Designing an antibody Fv against a host cell surface-exposed lipoprotein

A helical aspartate, ringed by hydrogen bonds from the antibody, was the most distinctive residue of this site. The target was a host cell surface-exposed lipoprotein from the Terrabacteria group, possibly a single domain of it.

Target sequence: MRSIVKRDAQYAVDHCGADWYEQAYKCAKGYMEDNSLSRSELIDQLIYEGYSPEQAIYGVDRVFR

Starting Fv: VH: QVQLVQSGAEVKKPGSSVKVSCKASGGSISDTTISWVRQAPGQGLEWMGWIIPSVGHVNYAQKFQGRVIITADESSNTAYMELNSLKSEDTAVYYCAKGLVEYIGGGYKLLIPALGIWGQGTMVTVSS VL: DIVLTQTPLSLPVSLGDQASISCRSSQSVSVLRGENEVHWYLQKPGQSPKLLIYKTSTRYSGVPDRFSGSGSGTDFTLKISRVEAEDLGVYFCSQYDVRSGITFGAGTKLELK

Structure prediction before any mutation:
């Protein structure tokens, strides 16, 4: 399962009740467990995954506090 | 129909700075990315960085980190690129470009890192 | 850092020919997963670049269907089924990676024989 197809399917499923801000945080946290990304890079990665800029910033800032 | 209109050509001395503007009409700069890309005479394209104006988020190419400042003013629908400590190798045409967005219903969108709308370019010449 | 290598650097053609331009991405050990995608631009003399193809194979608005893109992995191709005079210029491929940002190939000049 890879990010592009997963983003579209996840969006449809999660739109029915998911907290996209919390999911952005979990995604950001997962990336940092295996990677060394700057704040700016991680935000851009989440946006590439399909999160809104606001959700990406929220999730990443929880990781970088 | 979105258009990007850039400020006019500039001639600069080494060590100085330049600030190029990029004004959008027919659409907002706030719905996707605004990139800056330069092209030295007879050379290829070099991405400098982008801004997402709606949230003020920037990311810079490593080569330009510390010398470039990209900003946006949503109220004037204008993006800016400032390049400091100019050198002769900074002589180039500087383009702004708007990234693609796909709207996927329910008010959601996907940002695509392909550059669909380009400004006309601003020639910056750095010479003593 | 993702490098895109375009071949050929110069492509002489006659009008009406089919043209094919290759873009090969370097492979790096990336900790970020995703499919490689390339985008294609045409820059005519004295003009800004114009987007032709994005996400490897999707034609941008207003682009004639004689342009097609294909590829996967590290190998990507732009084809022009019947070259017209308005197609002459320099073609660039690009890609996006969060560490490299947007990078461009060096360009392929499509020109008359």
């Amino acid at each position: 399962m890879r990010s592009i197809v997963k983003r579209d399917a996840q969006y449809a499923v999660d739109h029915c009740g998911a907290d996209w801000y919390e999911q952005a945080y979990k995604c950001a946290k997962g990336y940092m467990e295996d990677n060394s990304l700057s704040r700016s890079e991680l935000i851009d990665q989440l946006i590439y995954e399909g999160y809104s800029p606001e959700q990406a910033i929220y999730g990443v800032d929880r990781v970088f506090r | 129909q979105v258009q990007l209109v850039q400020s006019g050509a500039e001639v600069k001395k080494p060590g100085s700075s330049v600030k190029v503007s990029c004004k959008a009409s027919g659409g907002s700069i706030s719905d996707t990315t605004i990139s800056w890309v330069r092209q030295a005479p007879g050379q290829g394209l070099e991405w400098m960085g982008w801004i997402i104006p709606s949230v003020g988020h920037v990311n810079y190419a490593q080569k330009f980190q510390g010398r470039v400042i990209i900003t946006a003013d949503e109220s004037s629908n204008t993006a800016y690129m400032e390049l400091n400590s100019l050198k002769s190798e900074d002589t180039a045409v500087y383009y702004c470009a708007k990234g693609l967005v796909e709207y996927i219903g329910g008010g959601y969108k996907l940002l695509i890192p392909a550059l669909g709308i380009w400004g006309q370019g601003t020639m910056v010449t750095v010479s003593s | 850092d993702i490098v895109l290598t375009q071949t050929p650097l110069s492509l002489p053609v006659s009008l009406g020919d089919q043209a094919s331009i290759s873009c090969r991405s370097s492979q790096s050990v990336s900790v970020l997963r995703g499919e490689n995608e390339v985008h294609w631009y045409l820059q005519k003399p004295g003009q800004s670049p114009k987007l032709l193809i994005y996400k490897t194979s999707t034609r941008y608005s207003g682009v004639p269907d004689r342009f097609s893109g294909s590829g996967s992995g590290t190998d990507f191709t732009l084809k022009i089924s019947r070259v017209e005079a308005e197609d002459l210029g320099v073609y660039f491929c690009s890609q996006y990676d969060v560490r490299s940002g947007i990078t461009f190939g060096a360009g392929t000049k499509l020109e008359l024989k």

All structures and effects on binding here were computed, so they are plausible estimates and not measurements. HC and LC mark the binder's heavy and light chains, each numbered sequentially.

At the start, HC W50, H57 and N59 in CDR-H2 hydrogen-bonded to that aspartate, target D44. Other HC residues covered target I47 and P53, while the LC lay against target Y31, L37, E41, Q45 and Y48. This design was the first lead.

Candidate 1. With HC G105M + HC Y108A + LC E35L, the binder was predicted to hold the target about as tightly as before. In CDR-H3, M105 reached target Y11, and A108 traded a marginal contact with target H15 for packing against Q10. LC position 35 had no steady partner either way. The new contacts brought no net gain, and the lead stayed.

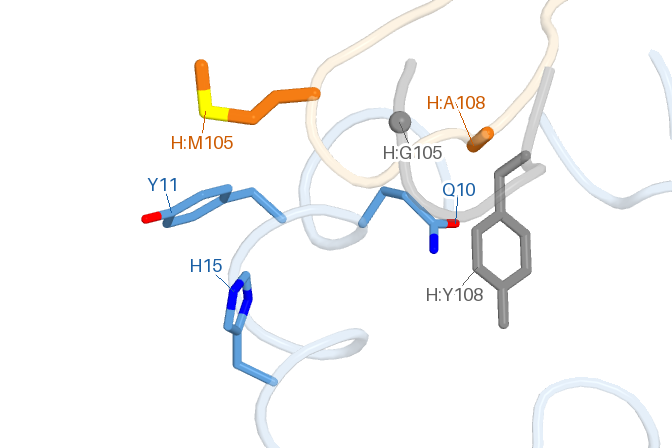
HC Y108A and G105M are shown near target Q10, Y11 and H15, with old side chains gray, new ones orange and target residues blue. In every panel, a dashed line is a polar contact in that particular model; the text follows the consensus of the predictions, so the two can differ.

Candidate 2. With LC V31G + LC Y96W in place, modelled engagement of the target improved, and this became the current lead. In CDR-L3, tyrosine had touched only target Y48, whereas the larger tryptophan also covered D44 and Q45. That broader packing probably helped, although G31, itself without a steady contact, may have let CDR-L1 adjust. LC R33 also gained a salt bridge to target E49.

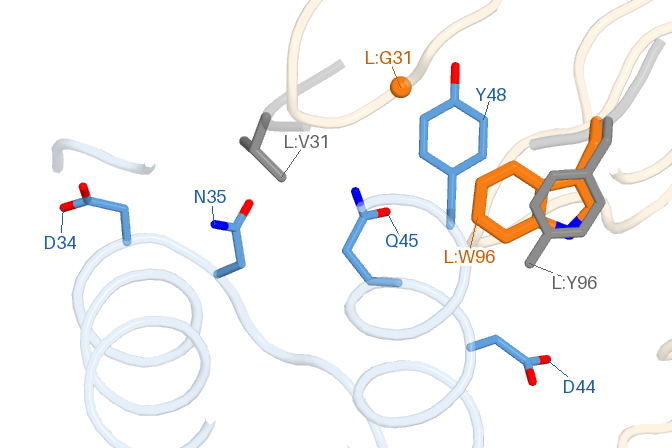
LC Y96W and V31G are shown with target D44, Q45 and Y48.

Candidate 3. The binder with HC L110Y + LC S30N was a weaker predicted hit than the current lead. HC Y110 kept the packing against target R7 and G50 and added a hydrogen bond to the R7 backbone. In CDR-L1, however, N30 lost the serine's hydrogen bond to target Y48. That loss may have mattered, even though LC E37 picked up a bond to the same tyrosine.

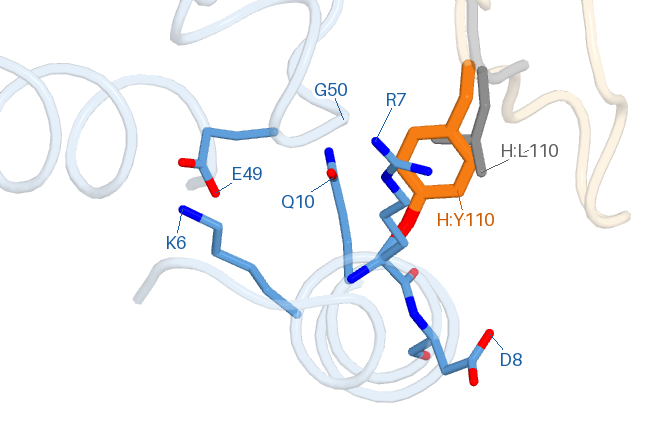
HC L110Y is shown with target R7 and G50.

Candidate 4. Calculations indicated that HC Y108R + LC V98Y strongly disfavored complex formation. In the lead, HC Y108 lay against target Q10 and hydrogen-bonded to D14, while LC V98 fitted against target E41 and Q45. The variant could not be placed reliably, so crowding by the bulky new tyrosine was only a possibility.

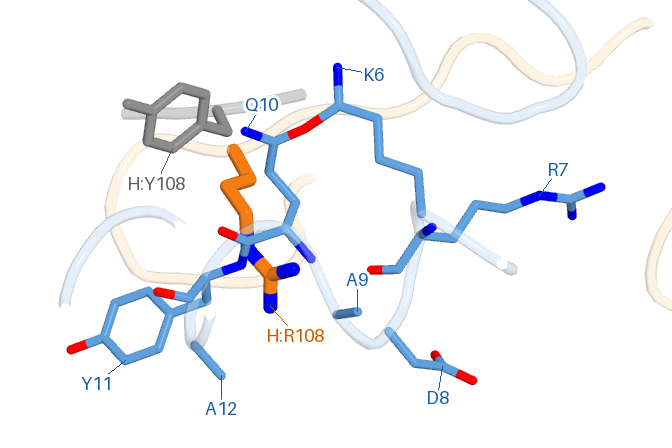
HC Y108R is overlaid on the earlier pose near target R7, Q10 and Y11.

Candidate 5. For the binder carrying HC I52L + HC Y108N, predicted association was disfavored relative to the current lead. In CDR-H2, L52 still met target P53, but the shorter N108 in CDR-H3 lost target Q10 and D14. The binder also shifted, breaking LC salt bridges to target E49 and R7. Since alanine at HC 108 had been tolerated earlier, loss of the ring alone seemed an incomplete explanation.

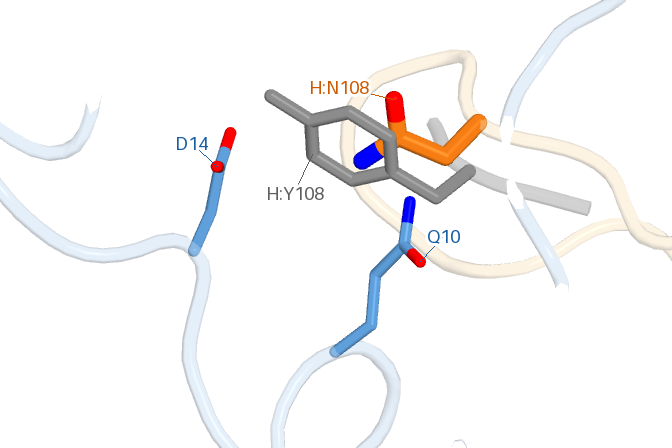
HC Y108N is shown with target Q10 and D14.

Candidate 6. The sequence containing HC L111V + LC V98D was predicted to bind far more loosely, and no trustworthy arrangement of the complex emerged. Shortening HC L111 may have weakened its hydrophobic contact with target I47. Aspartate at LC 98 would also have put a negative charge beside target E41, where valine had packed. Either replacement could have been responsible.

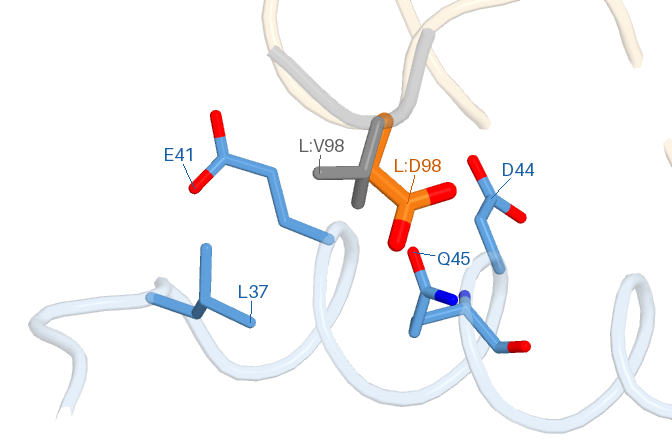
LC V98D is overlaid on the earlier pose near target L37, E41, D44 and Q45.

Candidate 7. With LC D97S + LC R99K, the modelled binder appeared to bind about as tightly as the current lead, which was retained. Like the arginine, K99 in CDR-L3 hydrogen-bonded to the backbone of target S36. It added packing against target L37 and a salt bridge to E41, perhaps worth little so near solvent. LC position 97 made no lasting contact.

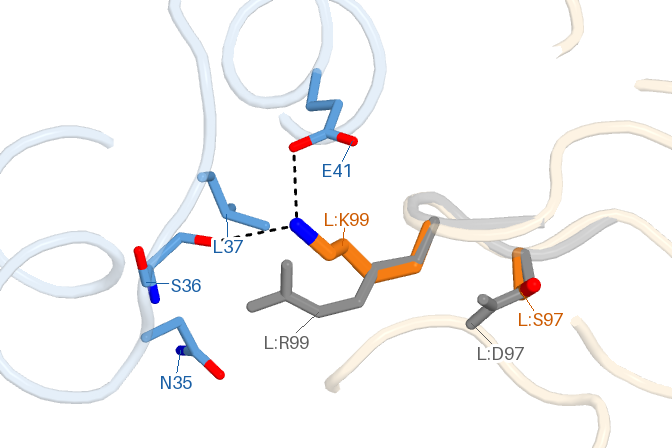
LC R99K and D97S are shown with target S36, L37 and E41.

Candidate 8. With HC S54N + LC R33P in place, the target was predicted to be engaged less well than by the current lead. N54 in CDR-H2 gained a hydrogen bond to target E54, but P33 in CDR-L1 gave up the packing and salt bridge with target E49. Proline also restricts the backbone and may have distorted the loop.

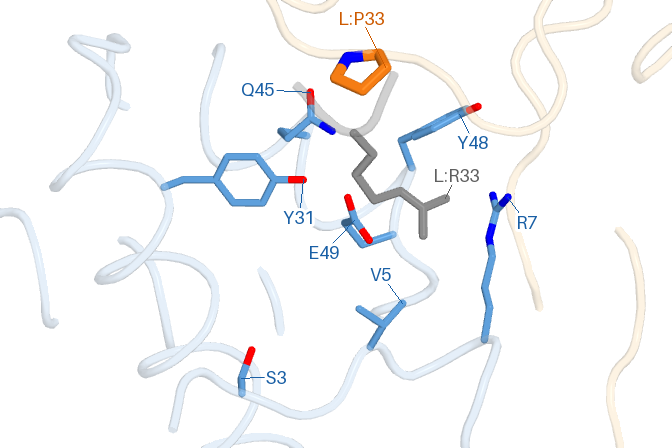
LC R33P is shown with target R7, Y48 and E49.

Candidate 9. The binder with HC I52Y + HC L111F was a stronger predicted hit and became the current lead. Previously, HC I52 had touched target P53, and HC L111 target I47. Now each aromatic ring reached both, suggesting fuller burial of this hydrophobic patch, though the replacements were not tested separately. The gain came despite the loss of salt bridges from LC R33 and E37 to target E49 and R7.

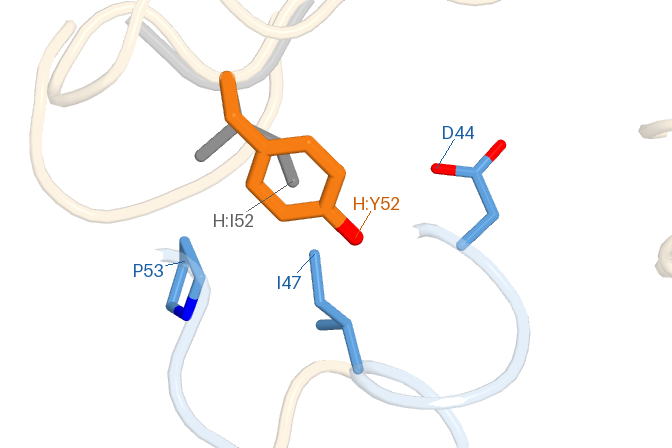
HC I52Y is shown with target D44, I47 and P53.

Candidate 10. Calculations indicated that LC R33K + LC D97S was roughly neutral toward complex formation, and neither was kept. LC R33 had by now settled against target Y48, whereas lysine only grazed that area. LC position 97 again had no steady partner, so neither side chain seemed important in this lead.

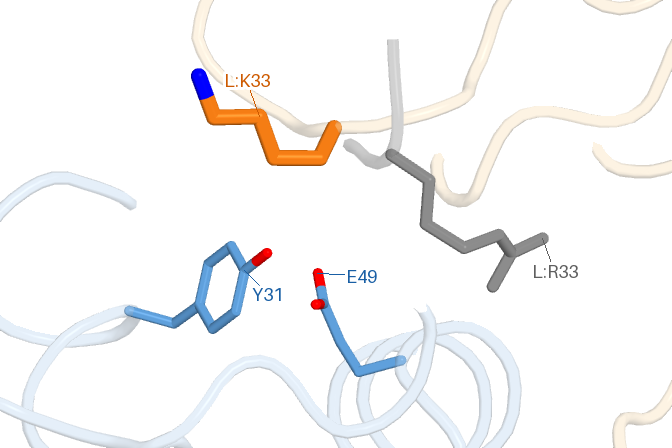
LC R33K is shown near target Y31 and E49, with the old binder overlaid on the new pose.

Candidate 11. For the binder carrying HC V58T + HC I104K + LC R99Y, computed association was favored, making it the current lead. HC position 58 still only brushed target S40, and HC K104 lost the isoleucine's contact with target R7. LC Y99 rested on target L37, as arginine had. A ring may suit that leucine better, but the contacts did not clearly explain the gain.

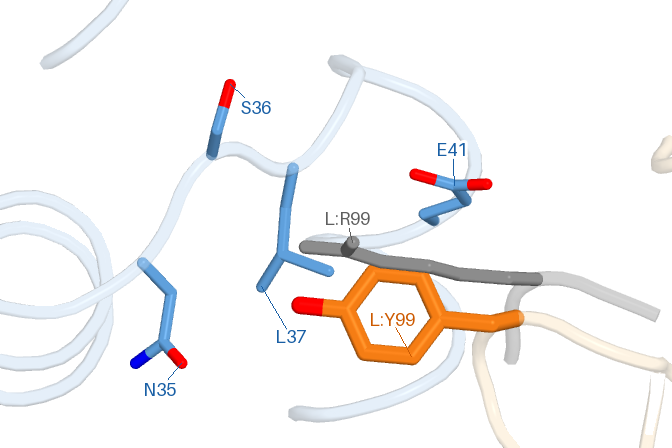
LC R99Y is shown with target N35, S36, L37 and E41.

Candidate 12. The sequence containing LC L32N + LC R33N bound with essentially unchanged predicted tightness and was set aside. In CDR-L1, N32 loosened the leucine's contact with target Y31, while N33 removed a positive charge from beside target R7. Lost packing and relieved repulsion may have cancelled out.

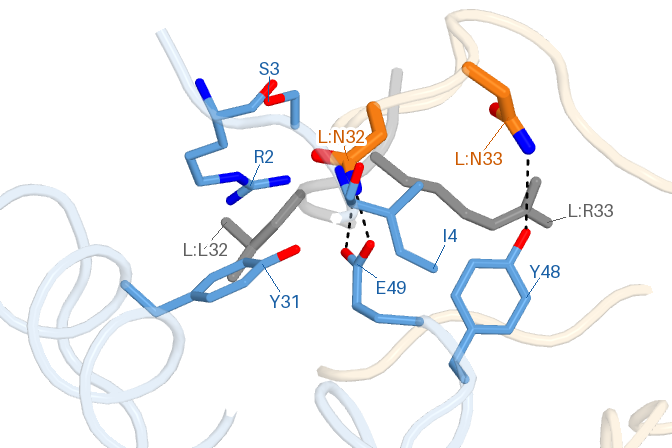
LC L32N and R33N are shown near target Y31 and E49, with the old binder overlaid on the new pose.

Candidate 13. With HC G105Y + LC W96Y, the modelled binder appeared to bind less tightly than the current lead. HC Y105 found no steady partner. Restoring tyrosine at LC 96 kept the contact with target Y48 but gave up D44 and Q45, and the binder shifted. This mirrored candidate 2 and pointed to the value of tryptophan's broad ring.

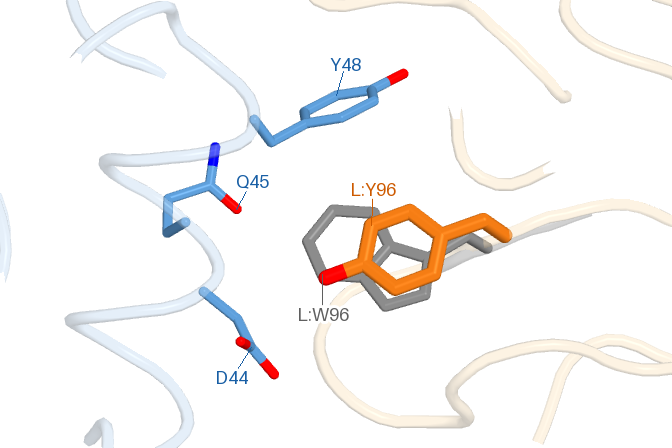
LC W96Y is shown with target D44, Q45 and Y48.

Candidate 14. With LC W96F + LC Y99W in place, predicted engagement was far worse than for the current lead. LC F96, like tyrosine, reached only target Y48. LC W99 stayed on target L37, but neighboring LC V98 lost that contact. The smaller ring at 96 was a likely cause, possibly compounded by extra bulk at 99.

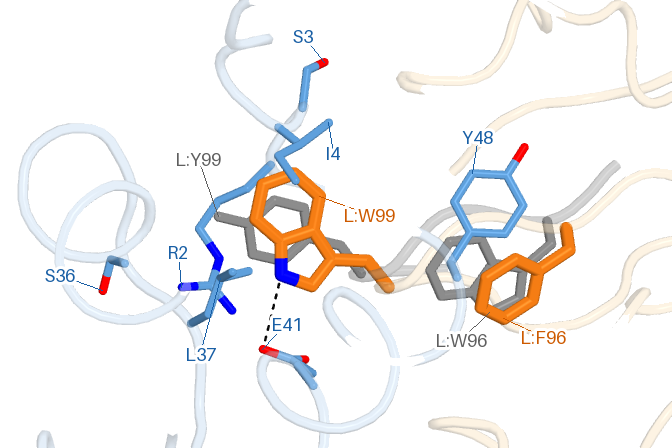
LC Y99W and W96F are shown with target L37, E41 and Y48.

Candidate 15. The binder with HC G105Y + LC L32V was predicted to be a hit comparable to the current lead, which stayed. The binder shifted, and LC V32 met target Y48 and E49 in place of Y31. HC Y105 again lacked a steady contact. Its tolerance here suggested that LC W96Y had caused the setback in candidate 13.

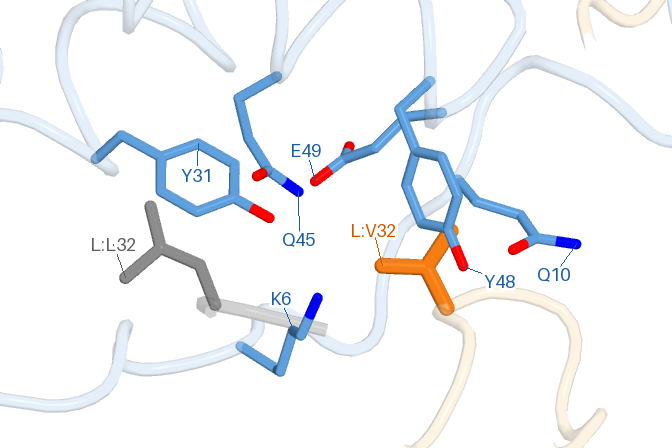
LC L32V is shown near target Y31, Y48 and E49, with the old binder overlaid on the new pose.

Candidate 16. Calculations indicated that HC K109H + LC V98A was about neutral toward complex formation, so the lead was unchanged. HC position 109 only skimmed target G50 in either form. LC A98 gave up most of the valine's packing against target L37, E41 and Q45. New contacts in a shifted pose, including a hydrogen bond from LC Q27 to target S3, may have compensated.

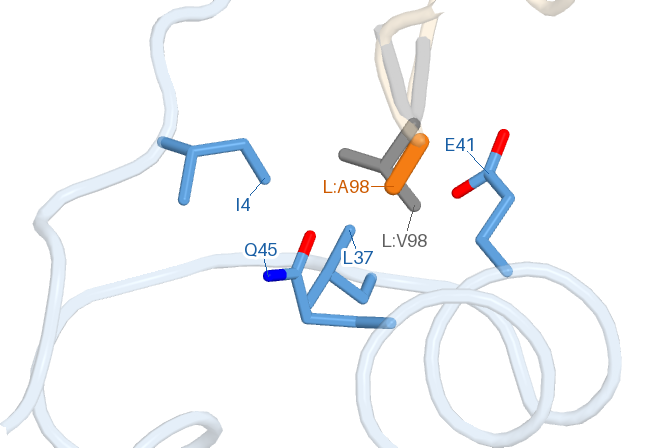
LC V98A is shown with target I4, L37, E41 and Q45.

Candidate 17. For the binder carrying HC N59L + HC L110I, predicted association was strongly disfavored relative to the current lead. HC L59 still lay against target S40 and D44 but could not hydrogen-bond to the carboxylate, while HC position 110 remained peripheral. Covering a charge with a nonpolar side chain was the likelier cost, even though HC Y52 bonded to target D44 as the binder moved.

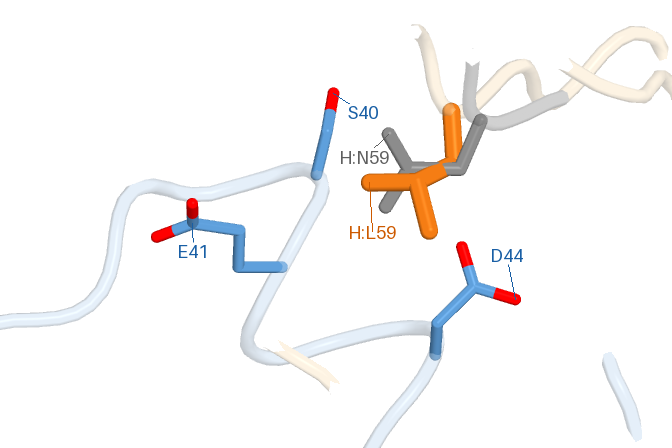
HC N59L is shown with target S40, E41 and D44.

The best design overall was candidate 11, predicted to bind far better than the start, with a confidently modelled interface. It carried HC I52Y + V58T + I104K + L111F and LC V31G + Y96W + R99Y.

Final Fv: VH: QVQLVQSGAEVKKPGSSVKVSCKASGGSISDTTISWVRQAPGQGLEWMGWIYPSVGHTNYAQKFQGRVIITADESSNTAYMELNSLKSEDTAVYYCAKGLVEYKGGGYKLFIPALGIWGQGTMVTVSS VL: DIVLTQTPLSLPVSLGDQASISCRSSQSVSGLRGENEVHWYLQKPGQSPKLLIYKTSTRYSGVPDRFSGSGSGTDFTLKISRVEAEDLGVYFCSQWDVYSGITFGAGTKLELK

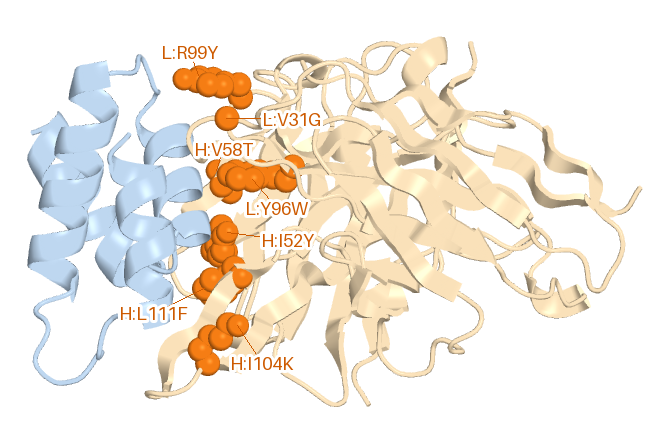
The whole complex is shown with the target pale blue, the binder pale orange and side chains changed from the start as orange spheres.

The predictions favored a binder that gave target D44 hydrogen-bond donors, at HC W50, H57 and N59, and covered the nearby surface with aromatic rings. Those were tyrosine at HC 52 and phenylalanine at HC 111 over the target's I47 and P53 patch, and tryptophan at LC 96 across target D44, Q45 and Y48. Near target L37 and E41, they favored a small, uncharged residue at LC 98 and, less certainly, tyrosine at LC 99.

The changes to avoid, each seen only alongside another replacement, were smaller rings at LC 96, bulk or negative charge at LC 98, proline at LC 33, a nonpolar residue at HC 59 and a shorter one at HC 111. Extra hydrogen bonds and salt bridges at the rim did not reliably improve predicted binding.